# Substitutions in a minibinder against the InsI transposase catalytic domain

The target is the integrase catalytic domain of transposase InsI for insertion sequence element IS30D, from Escherichia coli.

Target sequence: VNGTPIHERSRNIDNRRSLGHWEGDLVSGTKNSHIATLVDRKSRYTIILRLRGKDSVSVNQALTDKFLSLPSELRKSLTWDRGMELARHLEFTVSTGVKVYFCDPQSPWQRGTNENTNGLIRQYFPKKTCLAQYTQHELDLVAAQLNNRPRKTLKFKTPKEIIERGV

Starting minibinder sequence: QPPFNGTPAERLELAKRISATYDAIKNYLEEHPTRASRSLLENYLRDMTAAVNTGDVDRVKAVIEEYLRRLKALQ

A model of the two together, with the target as the first chain:
């Protein structure tokens, strides 16, 4: 078992009461292309990362670089549902201060926020799309559209509004 | 869930050492796939996980130093 099991995740993470608790996942395209999505559980704020590959080193580097760019208030935890070598997660945690939790395969409810976001992502990037064709800037524009969309679950505030007010 | 101590630069350097130690043990295991080398890797990951969970860079350093010593003893 890699990393800290999700049942050890604090109640505040599970109840979506504080910012800085992210759900992460890989989204695959054609021609062995991938992006990573990160969604803050409280605000639904979405970050989309271009990946050079799906290997643990490439994913970890992209995650580390991104989290280090965030204010410390947004660097609390990351829940990830894919296997990654435990040493890379430990490296990530020491670098960023972000604690990593892995989804229990027996508990699919643990990642519902990211699953909804992946559905929205597929509206922009259908399954038969080569994701390597997009620059980080283009991915950032898609994320901005999602982050400026009022959400019923946020009482019609946008993810951007929620995350900016809590930082 | 205490935040890590140490400066960002110190943590980045320490993170590189975590990976380098892992790679050294993994390379040794690939060349010498014995029960001892498998246990070394498993124990490193267990002990490093515990150290990282403390948020204390000195505990992480201690695990690195211990496992480099154990790896050298096998060579």
């Amino acid at each position: 078992v890699n990393g800290t099991p999700i049942h050890e995740r604090s109640r505040n993470i599970d109840n979506r009461r504080s910012l800085g608790h992210w759900e992460g996942d890989l989204v695959s395209g054609t021609k062995n292309s991938h992006i990573a999505t990160l969604v803050d559980r409280k605000s639904r704020y979405t970050i989309i990362l271009r990946l050079r590959g799906k290997d643990s080193v490439s994913v970890n580097q992209a995650l580390t670089d991104k989290f280090l760019s965030l204010p410390s208030e947004l660097r609390k935890s990351l829940t990830w549902d894919r296997g990654m070598e435990l040493a890379r997660h430990l490296e990530f945690t020491v670098s960023t201060g972000v604690k990593v939790y892995f989804c229990d395969p027996q508990s699919p409810w643990q990642r519902g926020t990211n699953e909804n976001t992946n559905g929205l992502i597929r509206q922009y990037f259908p399954k038969k799309t080569c994701l390597a064709q997009y620059t980080q800037h283009e991915l950032d524009l898609v994320a901005a559209q999602l982050n400026n969309r009022p959400r019923k679950t946020l009482k019609f505030k946008t993810p951007k509004e929620i995350i900016e007010r809590g930082v | 869930q205490p935040p890590f101590n140490g400066t960002p630069a110190e943590r980045l350097e320490l993170a590189k050492r975590i990976s380098a130690t892992y790679d050294a043990i993994k390379n040794y295991l690939e060349e010498h796939p014995t029960r001892a080398s498998r246990s070394l890797l498993e124990n490193y990951l267990r002990d490093m996980t515990a150290a990282v969970n403390t948020g204390d860079v000195d505990r992480v350093k201690a695990v690195i130093e211990e496992y480099l010593r154990r790896l050298k003893a096998l060579q």

All structures and effects on binding described here come from computation, and none has been measured.

Design 1. The binder receives A15G+I18V+S39E. On its first helix, A15 sits against the target's E91, V94 and S95, and I18 leans on V94; S39, on the second helix, has no steady contact with the target. The design ranks far higher than the start and becomes the running best, with all three substitutions carried forward. G15 and V18 only graze the target, E39 stays clear of it, and binder S19 now rests against target E91. Smaller side chains may let the first helix settle more comfortably against the target's helix, though no single substitution can be given the credit.

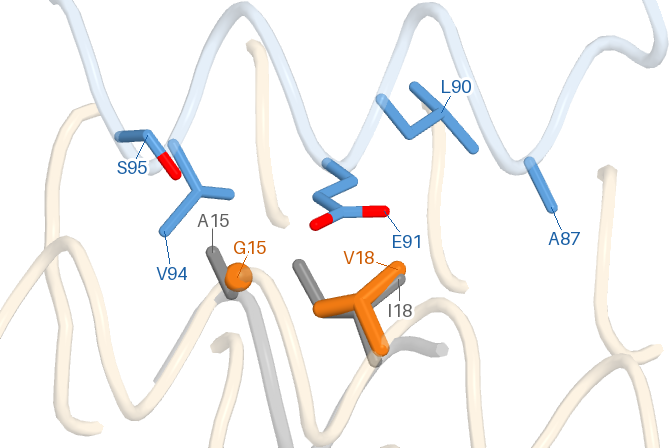
A15G and I18V beside target A87, L90, E91, V94 and S95, with old side chains in gray, new ones in orange and target residues in blue. In every panel, a dashed line is a polar contact in that particular model; the text counts only contacts that most of the models share.

Design 2. G15L+S19K changes two positions a turn apart on the first helix. G15 lies lightly against target E91, V94 and S95, while S19 hydrogen-bonds to target R88 and E91. The result is a large predicted loss, and the running best stands. The binder can no longer be placed with confidence, so there are no new contacts to interpret. Leucine may be too bulky where the helices meet, and lysine would bring a long, positive side chain close to R88; either could be responsible.

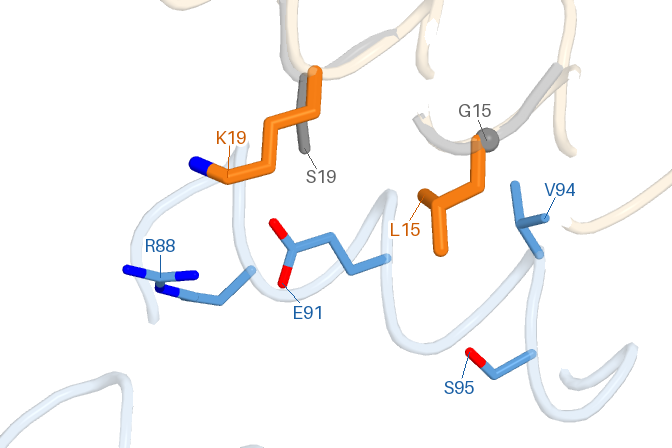
G15L and S19K with target R88, E91, V94 and S95, the old binder laid onto the new pose.

Design 3. Next comes F4W+T49E. F4, in the binder's N-terminal loop, covers target T93 and V94, and T49 on the second helix just brushes target L86 and L90. The design ranks about level with the running best, and neither substitution is kept. W4 holds on to V94 but not T93, while E49 reaches target V1 and L90. Binder Q1 and Y22 also gain hydrogen bonds, to the target's K76 backbone and to E85 respectively, yet the added contacts bring no clear benefit.

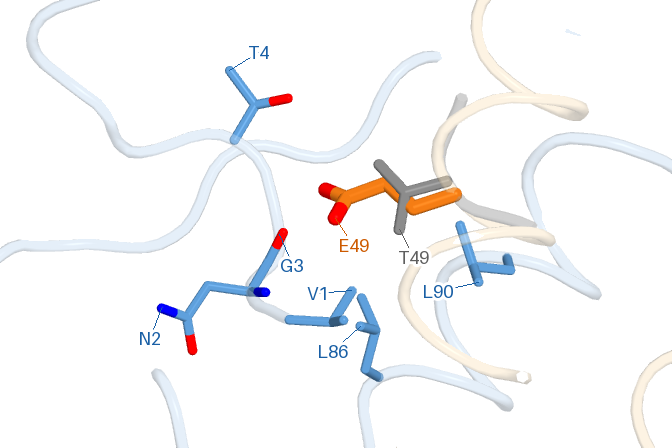
T49E with target V1, N2, G3, T4, L86 and L90.

Design 4. S19Q+M48F replaces the serine that bonds to target R88 and E91 and the second-helix methionine that lies on target L90. The pair is predicted to destabilize the complex and is dropped. Q19 hydrogen-bonds to the backbone of target A87 and E91, and F48 spreads across target L90, T93 and V94. The pose shifts, however: binder D23 loses its salt bridge to R88, binder F4 leaves T93, and binder Y22 leaves A87. One or both of the larger side chains probably make room by displacing the binder.

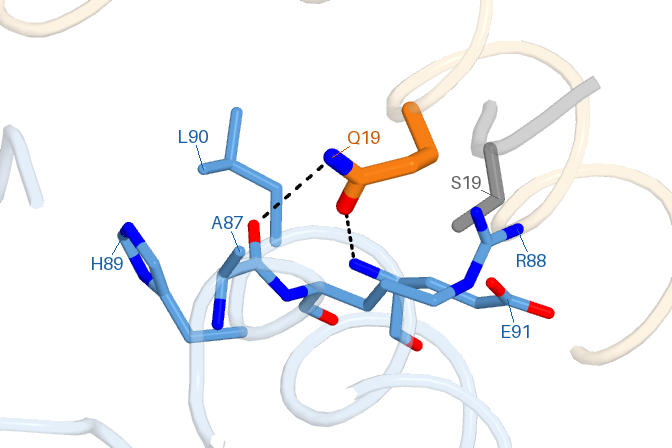
S19Q alongside target A87, R88, H89, L90 and E91.

Design 5. In K26H+R46I, the first-helix lysine being replaced forms a salt bridge with target E85, whereas R46 on the second helix has no regular partner on the target. This design scores below the running best and is set aside. Neither new residue makes a lasting target contact. Histidine is shorter than lysine and mostly uncharged, so the missing salt bridge is a plausible cause, although R46I could also matter through the binder's charge or fold.

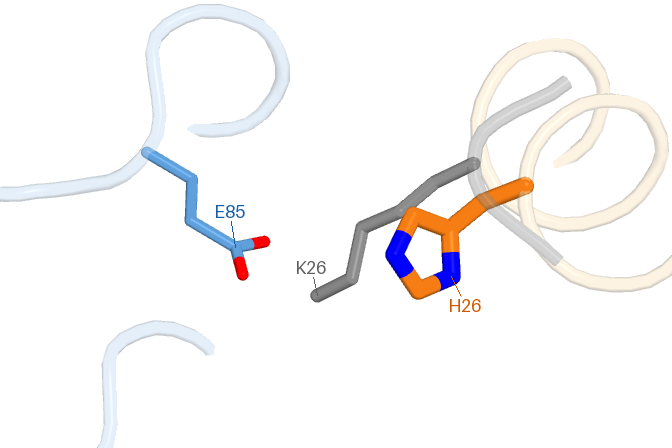
K26H and target E85.

Design 6. The substitutions are S19T+N53D+K72E. S19 bonds to target R88 and E91, N53 on the second helix hydrogen-bonds to target K99, and K72 on the third helix makes no steady target contact. The ranking hardly moves, so the running best is unchanged. T19 keeps only the bond to E91, D53 forms a salt bridge with K99, and E72 remains out of contact. A better charge pairing at 53 may be offset by the poorer fit at 19, or by binder K26 now lying near the like-charged R88.

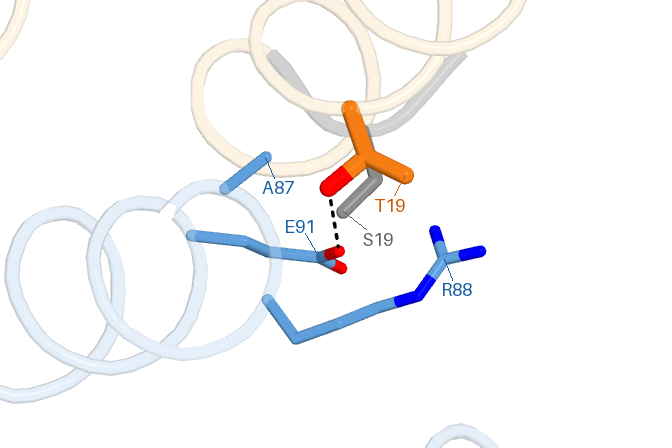
S19T with target A87, R88 and E91.

Design 7. F4W+N53E alters the loop phenylalanine over target T93 and V94, along with the asparagine bonded to target K99. There is a slight predicted gain, and both substitutions pass into the running best. W4 retains T93 and V94 and extends to target G97, and E53 makes a salt bridge with K99, although binder V52 loses touch with V94. A broader ring and a complementary charge are both reasonable explanations. Neither is isolated here, and similar changes in designs 3 and 6 give no net gain in other combinations.

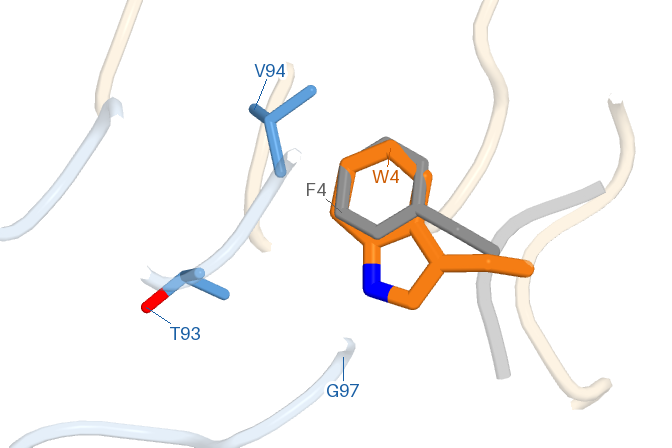
F4W over target T93, V94 and G97.

Design 8. R11L+A36E replaces a first-helix arginine that hydrogen-bonds to the backbone of target V94 and a second-helix alanine with no steady target contact. It scores about the same as the running best and is not adopted. L11 only skims target V94 and S95, and E36 finds no partner. Binder V52 regains V94, while the salt bridge from binder E53 to target K99 disappears. Either the polar contacts that vanish contribute little, or other changes compensate.

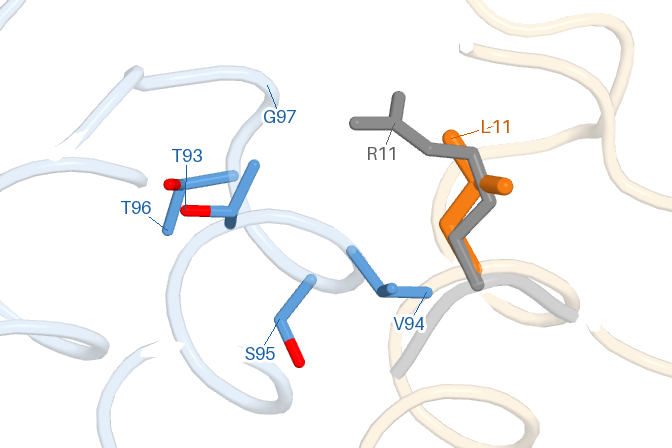
R11L near target T93, V94, S95, T96 and G97.

Design 9. With L14T+L29Y+E53D, the affected residues are L14, which rests on target V94, L29, which lies farther along the first helix and off the interface, and E53, which pairs with target K99. Predicted stability is essentially unchanged, and the running best stays. T14 still meets V94, Y29 stays out of contact, and D53 preserves the salt bridge. Binder K26 loses its bridge to target E85, and binder D23 comes near that same acid, at no evident net cost. That weakens the salt-bridge explanation for design 5.

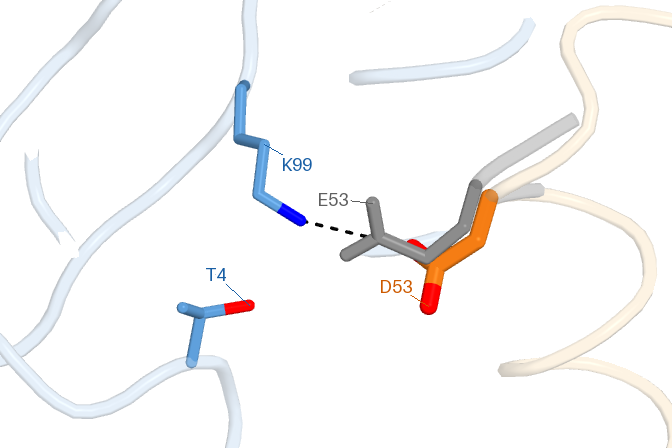
E53D with target T4 and K99.

Design 10. R11M+M48V+E53W changes three interface residues: R11 bonds to the backbone of target V94, M48 contacts target L90, and E53 pairs with target K99. The design ranks lower, and none of the three is retained. M11 lies against V94 without the hydrogen bond, and V48 scarcely reaches L90. W53 hydrogen-bonds to target T4 and contacts K99 and Y101 there, but has no charge to offer. Since design 8 tolerates losing both the arginine bond and the salt bridge, the shortened side chain at 48 is a reasonable suspect, though the bulky tryptophan may contribute.

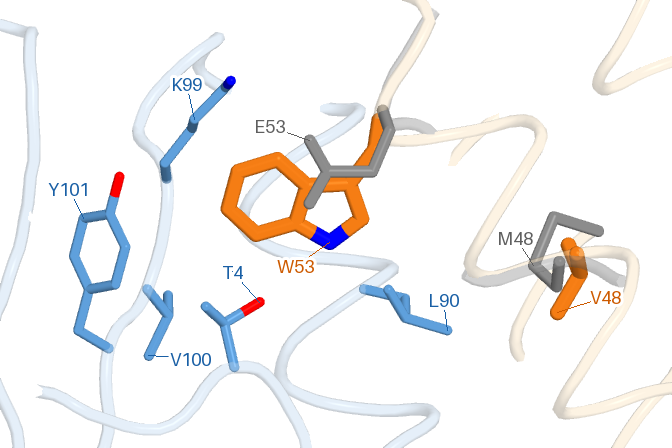
E53W and M48V among target T4, L90, K99, V100 and Y101.

Design 11. L14T+E53D repeats design 9 without L29Y, again replacing the leucine on target V94 and the glutamate paired with target K99. Neither a gain nor a loss is predicted, and the pair is not kept. T14 and D53 maintain those contacts, and binder Q1 adds a hydrogen bond to the backbone of target K76. Threonine's methyl group may supply enough nonpolar surface for V94, and either acid appears able to reach the flexible lysine.

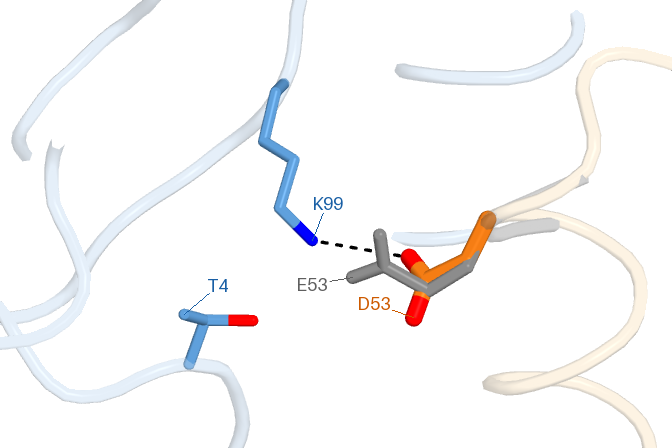
E53D beside target T4 and K99.

Design 12. Both substitutions in E42I+V52F fall on the second helix, where E42 makes glancing contact with target V1 and V52 nestles against target L90 and T93. The design scores far below the running best and is discarded. No reliable binding arrangement emerges, so contacts cannot explain the result. A likely inference is that phenylalanine overfills the space that valine occupies, but an effect of E42I cannot be excluded.

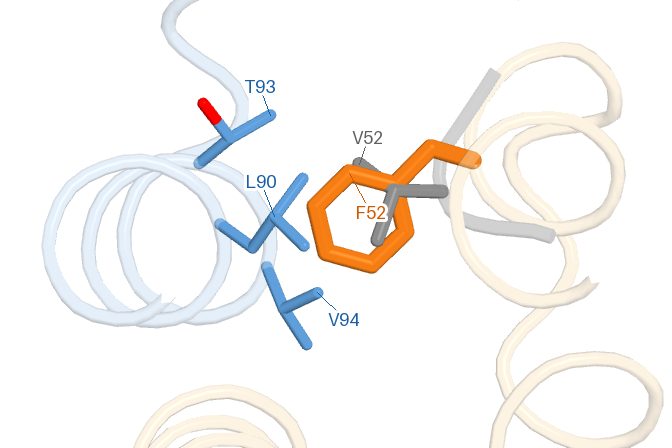
V52F with target L90, T93 and V94.

Design 13. P2N+E53D exchanges a loop proline that has no steady target contact, together with the glutamate facing target K99. It ranks alongside the running best, which remains in place. Binder N2 does not engage the target either, D53 keeps the salt bridge, and binder V52 picks up target V94. Once more, the length of the acid seems to matter little.

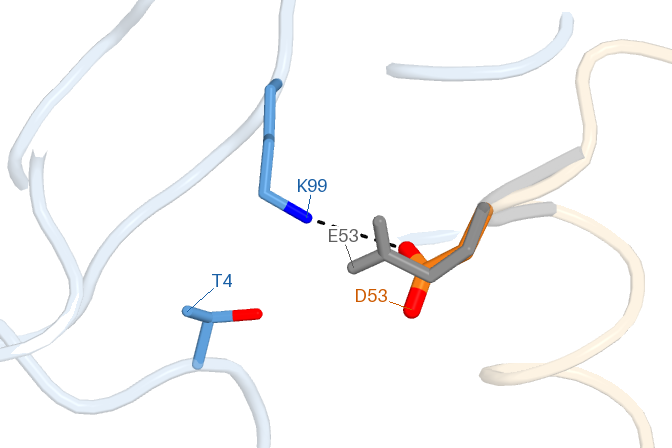
E53D shown against target T4 and K99.

Design 14. Y22D+E53D combines the same change at the partner of target K99 with replacement of a first-helix tyrosine that lies across target E85 and A87. The pair is predicted to stabilize the complex slightly and enters the running best. D22 makes only marginal contact with target L90, and D53 still pairs with K99. Binder L45 gains a contact with target N2, while binder K26 loses its bridge to E85. E53D appears in three designs that leave the ranking unchanged, which points toward Y22D without isolating it. Removing the ring may let the binder settle differently, but the contacts offer no clear explanation.

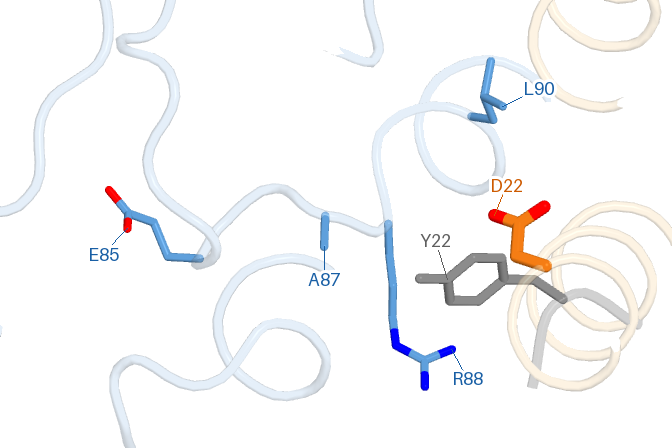
Y22D with target E85, A87, R88 and L90.

Design 14 is the best overall. It differs from the start by F4W+A15G+I18V+Y22D+S39E+N53D, ranks far higher, and has a confidently predicted interface.

Final sequence: QPPWNGTPAERLELGKRVSATDDAIKNYLEEHPTRASRELLENYLRDMTAAVDTGDVDRVKAVIEEYLRRLKALQ

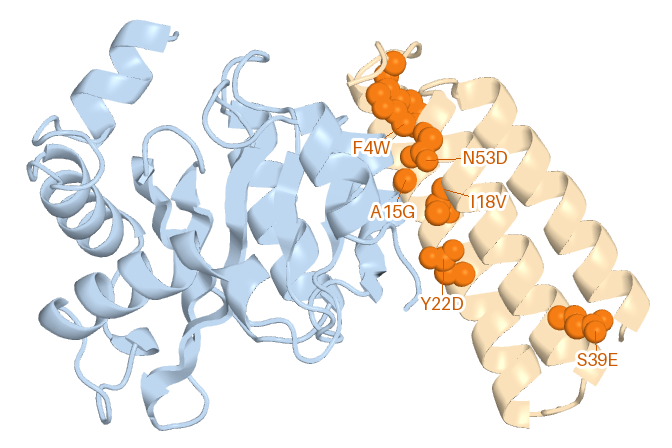
The whole final complex, with the target in pale blue, the binder in pale orange and side chains that differ from the start as orange spheres.

The predictions favor a binder that covers the target's L90, T93 and V94 with closely fitted, mostly nonpolar side chains. On the binder, that means an aromatic ring at 4, leucine or threonine at 14, valine at 18 and 52, and methionine at 48, with L45 nearby against target N2. Small residues appear to suit the first helix where it meets the target: the one large predicted gain comes with G15 and V18, introduced together with E39.

Around this patch, the favored design has binder S19 hydrogen-bonded to target R88 and E91, binder D23 paired with R88, and an acid at 53 facing target K99, where aspartate and glutamate seem to serve about equally. Binder R11 bonds to the backbone of target V94 but appears replaceable, and the best design does without both the tyrosine at 22 and the salt bridge from 26.

The predictions chiefly argue against extra bulk at the center of the interface. Designs carrying leucine at 15, lysine or glutamine at 19, or phenylalanine at 48 or 52 all rank lower, as do the one that shortens 48 to valine and the one with K26H+R46I. Each of these substitutions comes with at least one other, so the preferences at individual positions remain inferences.